Editing a nanobody against a bacterial glutaredoxin

A lone tryptophan, the only one in this bacterial glutaredoxin, sat in a loop at the site a nanobody was modelled to cover. The rest of the site combined hydrophobic side chains with helices carrying both positive and negative charges. Every structure and binding outcome here is a prediction, with no experimental measurement behind it.

The target's sequence: MKDNDIISKIQHEIKSNDIVLYMKGTSDVPQCGFSGLVVNILQKMNLAFKSINVLEDPELRTAIKQFTNWPTIPQLYIKGEFIGGCDIVREMYQSGELHELIKSKGIALT

The starting nanobody: EVQLVESGGGLVQTGGSLRLSCTASGSISNFFFMGWYRQVPGTQYELVAGIFSDGITNYEDSVKGRFTISRDNAKNTLYLQMNSLKPEDTGMYYCAGRLPSEVKFSWGQGTQVTVSS

This is the structural model for those sequences.
Amino acid sequence: MKDNDIISKIQHEIKSNDIVLYMKGTSDVPQCGFSGLVVNILQKMNLAFKSINVLEDPELRTAIKQFTNWPTIPQLYIKGEFIGGCDIVREMYQSGELHELIKSKGIALT
Amino acid sequence: EVQLVESGGGLVQTGGSLRLSCTASGSISNFFFMGWYRQVPGTQYELVAGIFSDGITNYEDSVKGRFTISRDNAKNTLYLQMNSLKPEDTGMYYCAGRLPSEVKFSWGQGTQVTVSS
């Protein structure tokens, strides 16, 4: 897949889904503690999300870090906006800011 | 502004151990999250181990069971105990931390770890 195709795919995914998580492993079987942490938070908040396993696509794994200029996985997107990795997401969850963001974006709970 | 300085890197054979230290000029207890990152030149950073202010730790799967992150708030020092080292663990290791409600990380200068086969 060429670089333009990868960037277009990322842009399509994050615009087409309310919540997208680029992660290592799947939501059922996370393959990294940092990824598992974010999955647990989203599940505790009863949020539907699309998970994308970057371990199956090395070109995507490289491209997503360049796309956000964020050096690590996982990466959480809400309504097309990059929110952060595991540390930022956990902080926002603990402070209630993540809940307020979800509410302000009109995203339904499951 | 808190400065971070890594030490403890070096050359070690496969199966060996190293302990990395990261000493802060200020209190490390102020960081919400601290981590050890590694990079092989020409590649992207990888987060290998992290610790939150409440003591919760997380690891990259490739180092889990072999590496242990810890900190000593009294000494303002973050540690990475690296056991059963493999050639793929070779890289420049950076200590980094993020204060609450900030996006920007404070980064150290890095310490080289080289694992020979």
């Amino acid at each position: 897949m060429k670089d333009n195709d990868i960037i277009s795919k990322i842009q399509h995914e994050i615009k087409s889904n309310d919540i997208v998580l680029y992660m290592k492993g799947t939501s059922d079987v996370p393959q990294c503690g940092f990824s598992g942490l974010v999955v647990n938070i989203l599940q505790k908040m009863n949020l539907a999300f699309k998970s994308i396993n970057v371990l199956e696509d090395p070109e995507l794994r490289t491209a997503i870090k360049q796309f956000t200029n964020w050096p690590t996985i996982p990466q959480l997107y809400i309504k097309g906006e990059f929110i952060g990795g595991c540390d930022i997401v956990r902080e926002m969850y603990q402070s209630g800011e993540l809940h307020e963001l979800i509410k302000s974006k009109g995203i339904a709970l499951t | 502004e808190v400065q971070l300085v890594e030490s403890g890197g070096g050359l070690v054979q496969t199966g060996g151990s190293l302990r990395l230290s990261c000493t802060a000029s200020g209190s490390i207890s102020n960081f919400f999250f601290m981590g050890w990152y590694r990079q092989v030149p020409g590649t992207q950073y990888e987060l290998v181990a992290g610790i939150f202010s409440d003591g919760i730790t997380n690891y990259e799967d490739s180092v889990k069971g072999r590496f242990t992150i810890s900190r000593d708030n009294a000494k303002n020092t973050l540690y990475l105990q690296m056991n059963s080292l493999k050639p793929e663990d070779t890289g420049m290791y950076y200590c980094a931390g993020r204060l609450p409600s900030e996006v920007k990380f404070s980064w150290g200068q890095g310490t080289q770890v080289t694992v020979s086969s």

Numbering runs sequentially along each chain, without an antibody scheme. In the starting model, the binder's three CDR loops met the target around G33 and along the helix bearing D87, R90 and E91. The binder's framework joined in too, with E46 forming salt bridges to the target's K24, R61 and K65. A script chose the edits, applying each to the running best.

The first candidate swapped in I56L, and the binder ended up with stronger predicted binding. This CDR2 position packed against the target's R90 both before and after. Leucine branches farther from the backbone than isoleucine and may have fitted the arginine's hydrocarbon stem better, though the contacts alone did not explain the gain. This became the running best.

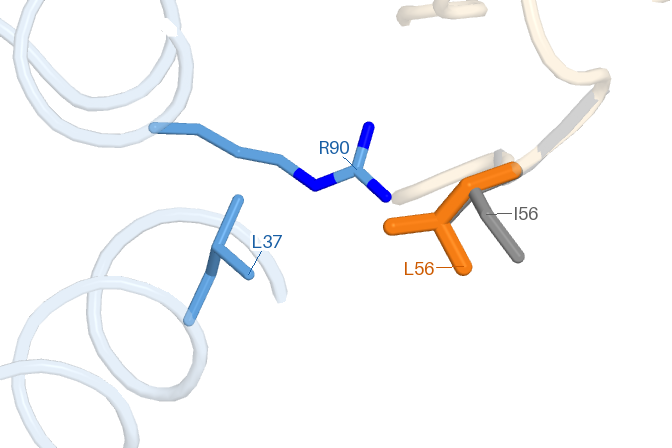
I56L near the target's L37 and R90, with the old side chain in gray, the new one in orange and target residues in blue. Each close-up shows one of several predicted models, with close polar atoms joined by dashes; a bond that most other predictions lack is treated as absent in the text.

The predicted effect of F32Y, judged against the running best, was an improvement. In CDR1, phenylalanine had simply rested on the target's E91. Tyrosine kept that packing and added hydrogen bonds to the E91 backbone and to the target's Q94. Its hydroxyl seems to have suited this polar stretch of helix, and the edit was carried forward.

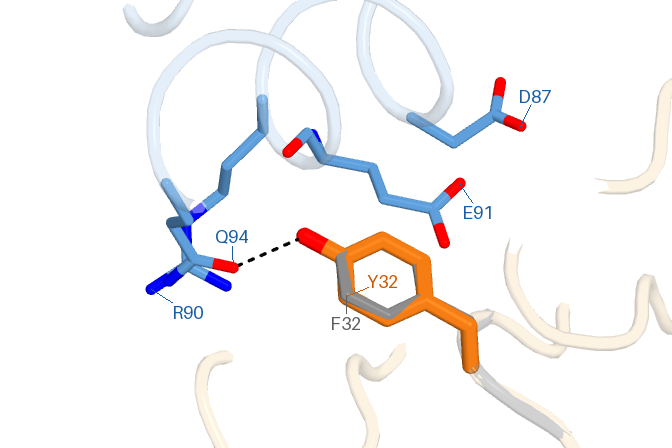
F32Y with the target's D87, R90, E91 and Q94.

The way I read the prediction, R98Y was a large loss for binding. The CDR3 arginine had formed salt bridges with the target's D87 and E91, and with tyrosine there the complex could no longer be modelled with confidence. A neutral ring probably could not replace a positive charge between those acids. Arginine stayed.

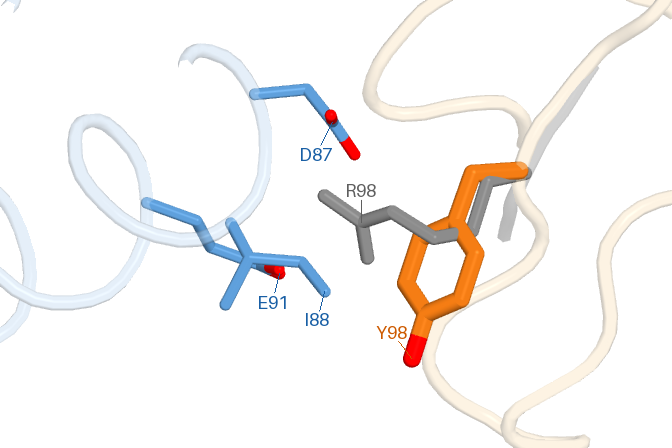
R98Y laid onto the earlier design's pose, with the target's D87, I88 and E91.

With G50M swapped in, the binder came out far weaker in the prediction. The CDR2 glycine had only grazed the target's F34, and the methionine version had no reliable placement on the target. Glycine may have mattered by leaving room that a long side chain would crowd, so its faint contact was a poor guide to its importance.

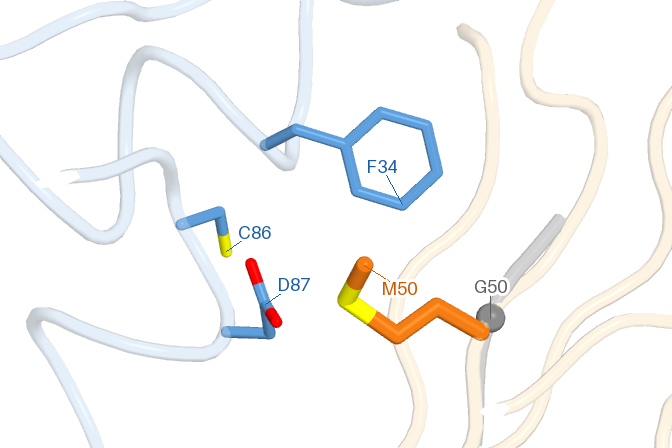
G50M with the target's F34, C86 and D87.

The computed effect of F33R was a steep reduction in binding. The binder's phenylalanine, in CDR1, had packed against the target's D87. Arginine beside an aspartate sounds attractive, but no trustworthy pose emerged. Perhaps the ring's shape mattered more than another charge near an acid already paired with the binder's R98. The edit was dropped.

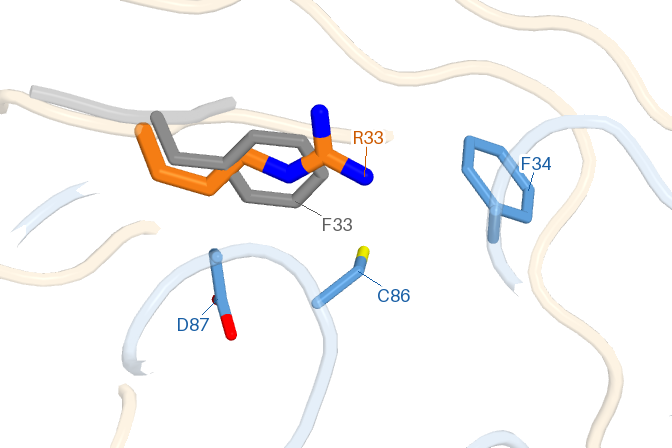
F33R with the target's F34, C86 and D87.

As I see it, K104R was a non-event for predicted binding. Neither lysine nor arginine at this CDR3 position held a lasting contact with the target, so trading one positive side chain for another had little to act on. The running best kept its lysine.

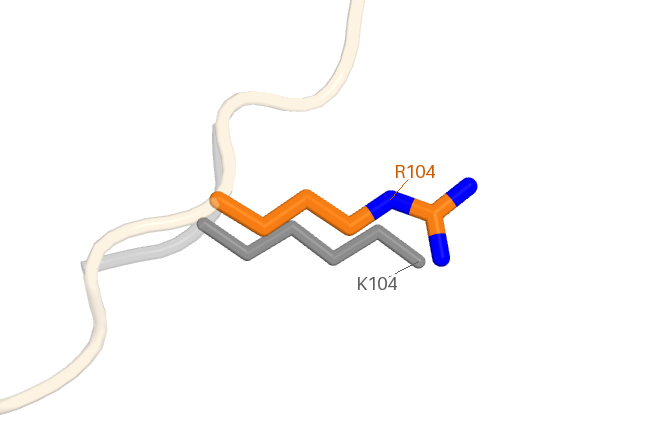
K104R, with no target residue close enough to be drawn.

Swapping in D54E left a much weaker binder, according to the prediction. This CDR2 position kept its salt bridge to the target's R90, and the binder's Y32 even gained a hydrogen bond to that arginine. Across the interface, however, the binder's Q44 lost its hydrogen bond to the target's T62 backbone, and E46 lost its salt bridge to the target's K65. The extra methylene may have shifted the whole nanobody at the framework's expense. Aspartate was retained.

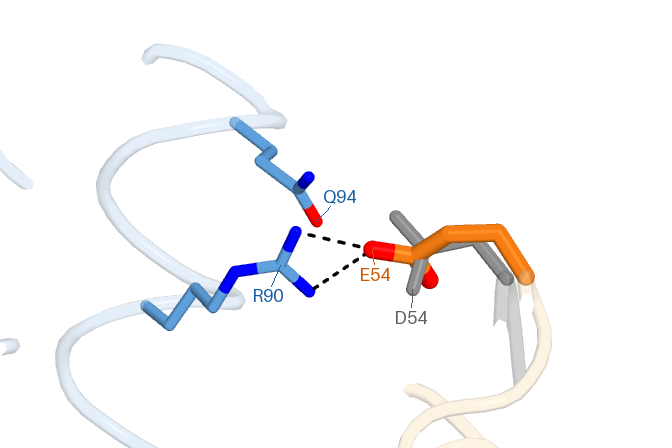
D54E with the target's R90 and Q94.

Against the running best, N58K brought a large reduction in modelled binding. The CDR2 asparagine had hydrogen-bonded to the backbone of the target's G33 while packing on G33 and F34. With lysine, the binder's position became uncertain. A short, neutral amide likely suited this close approach better than a long, charged chain, and it remained in place.

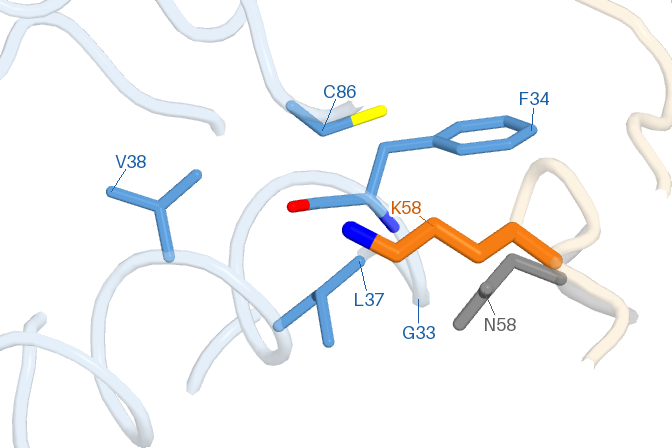
N58K laid onto the earlier design's pose, with the target's G33, F34, L37, V38 and C86.

By my reading, L56R was a heavy loss for predicted binding. Leucine had lain against the target's R90, as isoleucine had before it, whereas arginine yielded no dependable complex. Putting one positive charge beside another is a plausible cause, and the position seemed to prefer a compact hydrophobic group. Leucine stayed.

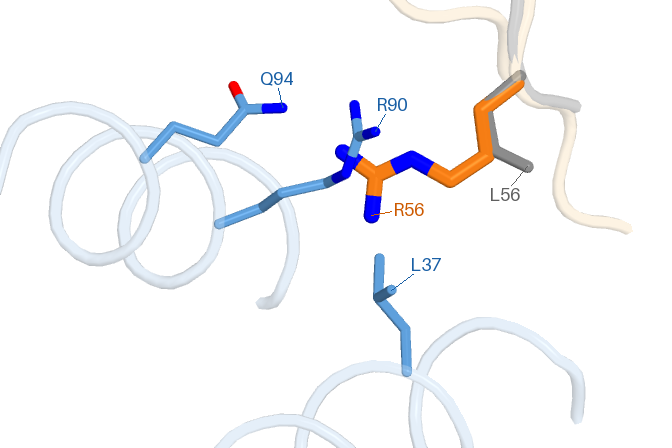
L56R laid onto the earlier design's pose, with the target's L37, R90 and Q94.

Once F105Y went in, the binder was predicted to bind more strongly. The CDR3 phenylalanine had only brushed the target's W70 and D87. Tyrosine packed against the tryptophan and formed a hydrogen bond to the aspartate, apparently serving an aromatic neighbour with its ring and an acidic one with its hydroxyl. It joined L56 and Y32 in the running best.

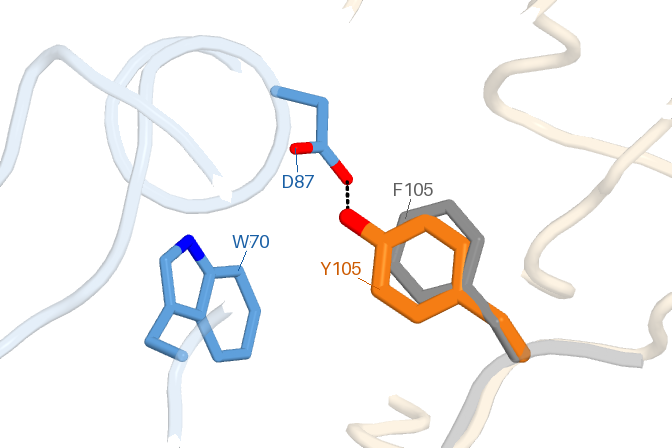
F105Y with the target's W70 and D87.

The predicted effect of K104R, tried again now that tyrosine sat next door, was neutral. As before, neither side chain settled into contact with the target, and the edit was not kept.

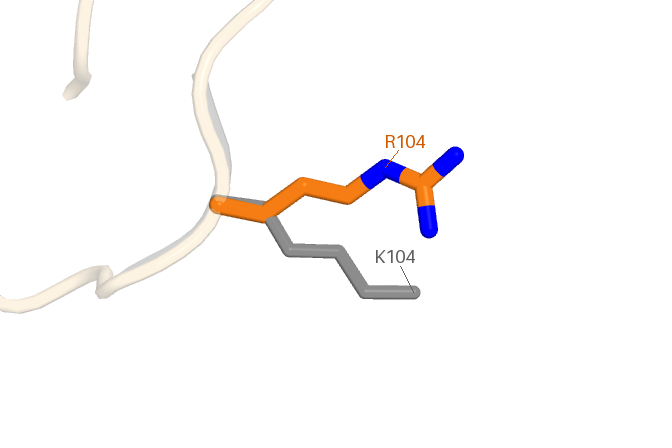
K104R on the updated design, with no target residue near enough to be drawn.

To my eye, V103T made no real difference to computed binding. In CDR3, valine had skimmed the target's W70, and the similarly sized threonine skimmed the target's I88 instead. One marginal contact replaced another, and the running best stood.

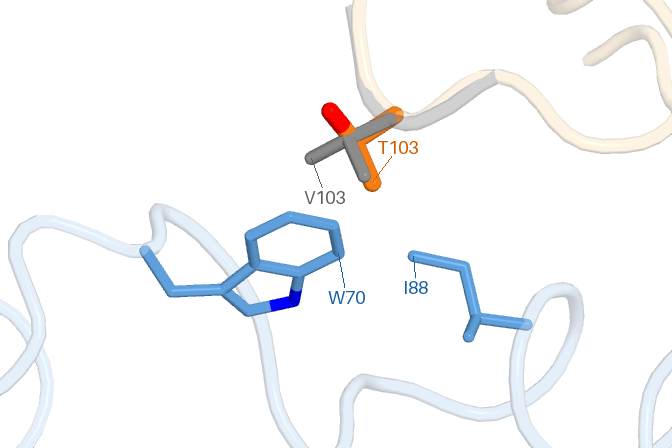
V103T with the target's W70 and I88.

With E102R in place, the candidate was expected to bind much like the running best. Reversing a charge is a drastic edit, but neither residue at this CDR3 position engaged the target steadily, which probably explains the indifference. Glutamate was left there.

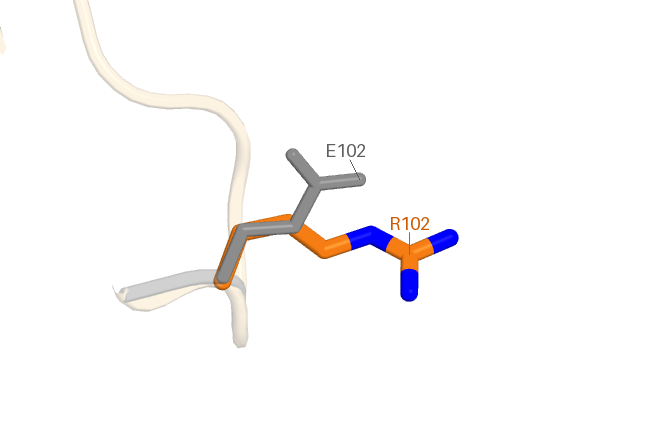
E102R, with no target residue close enough to be drawn.

The effect of Y59F on modelled binding was neutral. This CDR2 residue hydrogen-bonded to the target's G33 from backbone to backbone, and phenylalanine did the same. The missing hydroxyl had no part in that bond. The edit was not carried forward.

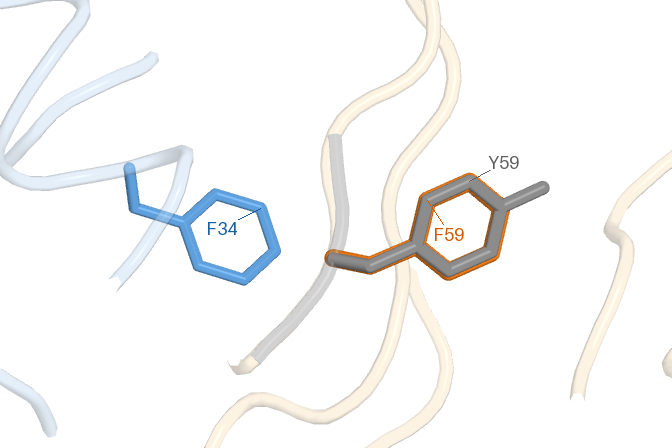
Y59F with the target's F34.

I read F52R as a major loss for predicted binding. The CDR2 phenylalanine had packed against the target's L37, D87 and R90, and its replacement left no convincing pose. Arginine presumably covered the leucine poorly and brought a like charge toward R90, whatever D87 might have offered it. The ring stayed.

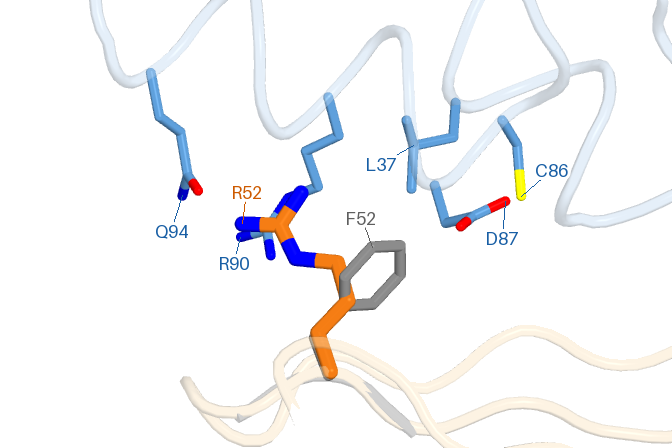
F52R laid onto the earlier design's pose, with the target's L37, C86, D87, R90 and Q94.

Putting in Y105K made the binder far weaker in the prediction. Tyrosine had packed on the target's W70 and hydrogen-bonded to its D87, while the lysine version could not be placed with any certainty. Lysine could in principle pair with the aspartate, but since even phenylalanine had supported a complex, an aromatic ring seemed important here. Tyrosine was retained.

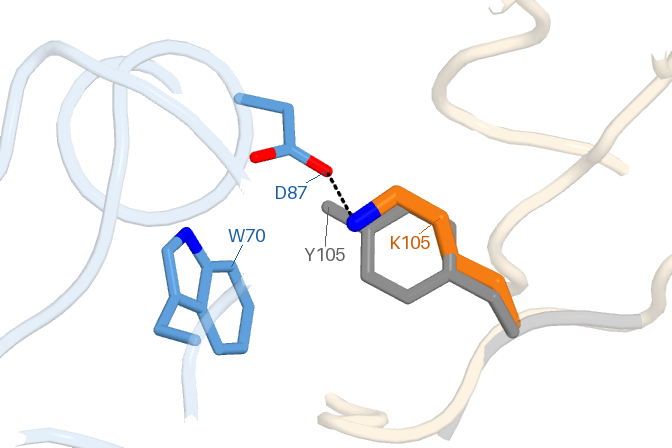
Y105K with the target's W70 and D87.

Judged against the running best, Y32L caused a sharp reduction in predicted binding. Leucine still packed on the target's E91, but the hydrogen bonds to the E91 backbone and Q94 disappeared. The binder's R98 also lost its packing on the target's I88. Hydrophobic contact alone apparently could not replace tyrosine's reach and hydroxyl, so the edit was discarded.

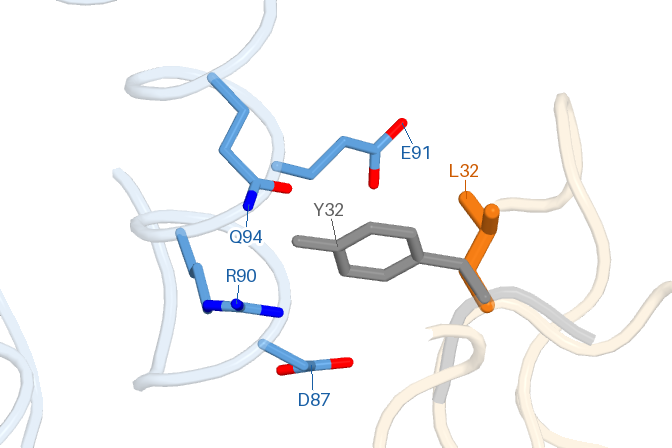
Y32L with the target's D87, R90, E91 and Q94.

The way I see it, S101N left predicted binding about where it was. Serine and asparagine both used their backbone to hydrogen-bond from CDR3 to the target's E91, so the side chain seemed to matter little. The running best kept serine.

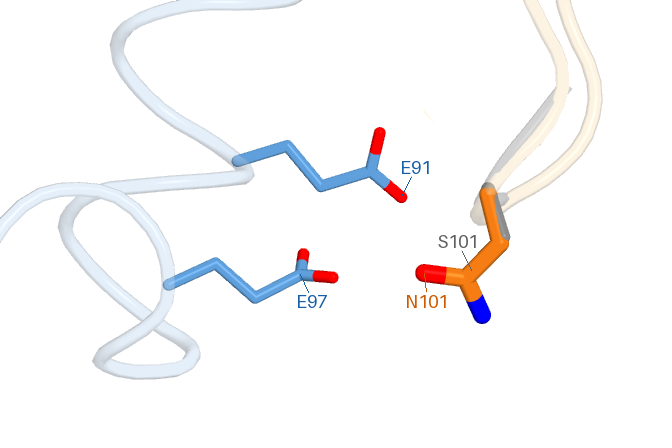
S101N with the target's E91 and E97.

After a swap to aspartate, Y32D, the binder was predicted to be much weaker. Tyrosine's packing on the target's E91 and its hydrogen bonds to that residue and Q94 gave way to a negative charge close to E91. The binder's R98 gained packing on the target's D87, but that evidently did not offset the lost contacts and likely repulsion. Tyrosine stayed.

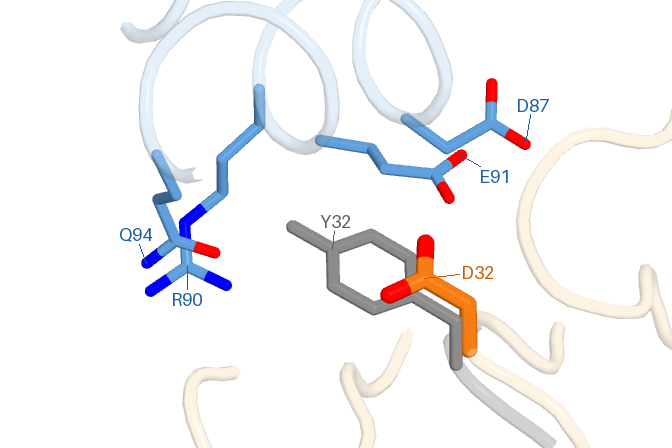
Y32D with the target's D87, R90, E91 and Q94.

The best design overall carried I56L, F32Y and F105Y. It had a confidently modelled interface and was predicted to bind far better than the starting nanobody.

Its sequence: EVQLVESGGGLVQTGGSLRLSCTASGSISNFYFMGWYRQVPGTQYELVAGIFSDGLTNYEDSVKGRFTISRDNAKNTLYLQMNSLKPEDTGMYYCAGRLPSEVKYSWGQGTQVTVSS

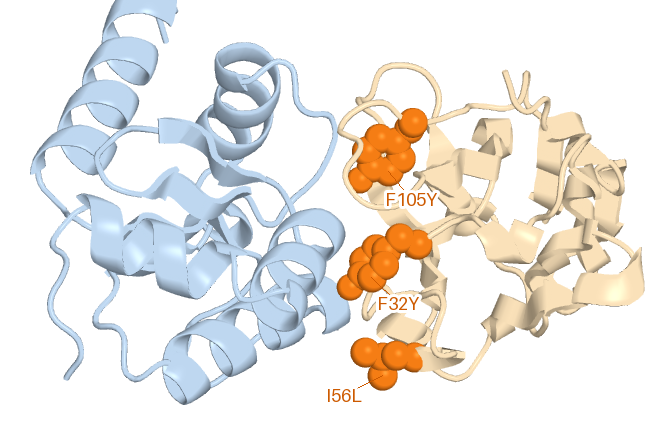
The whole final complex, with the target in pale blue, the binder in pale orange and the side chains that differ from the start as orange spheres.

For this target, the predictions favor tyrosines at binder positions 32 and 105, where a ring can pack and a hydroxyl can find a partner: Y32 at the target's E91 and Q94, and Y105 at its W70 and D87. They favor charges matched in sign and reach, with the binder's R98 bridging D87 and E91 and its short D54 meeting R90. Around these, they favor the binder's aromatic F33 and F52, leucine at 56, a small amide at 58 against the target's G33, and glycine at 50. The binder's framework also carried part of the modelled interface, notably Q44 through L47, though it was never edited.

The predictions disfavor long positive side chains at binder positions 33, 52, 56, 58 and 105, even where a target acid is nearby. They also weigh against bulk at 50, a longer acid at 54, a neutral ring at 98, and leucine or a negative charge at 32. The edits tried at 59 and 101 through 104, where contact was through the backbone, faint or absent, offered little either way.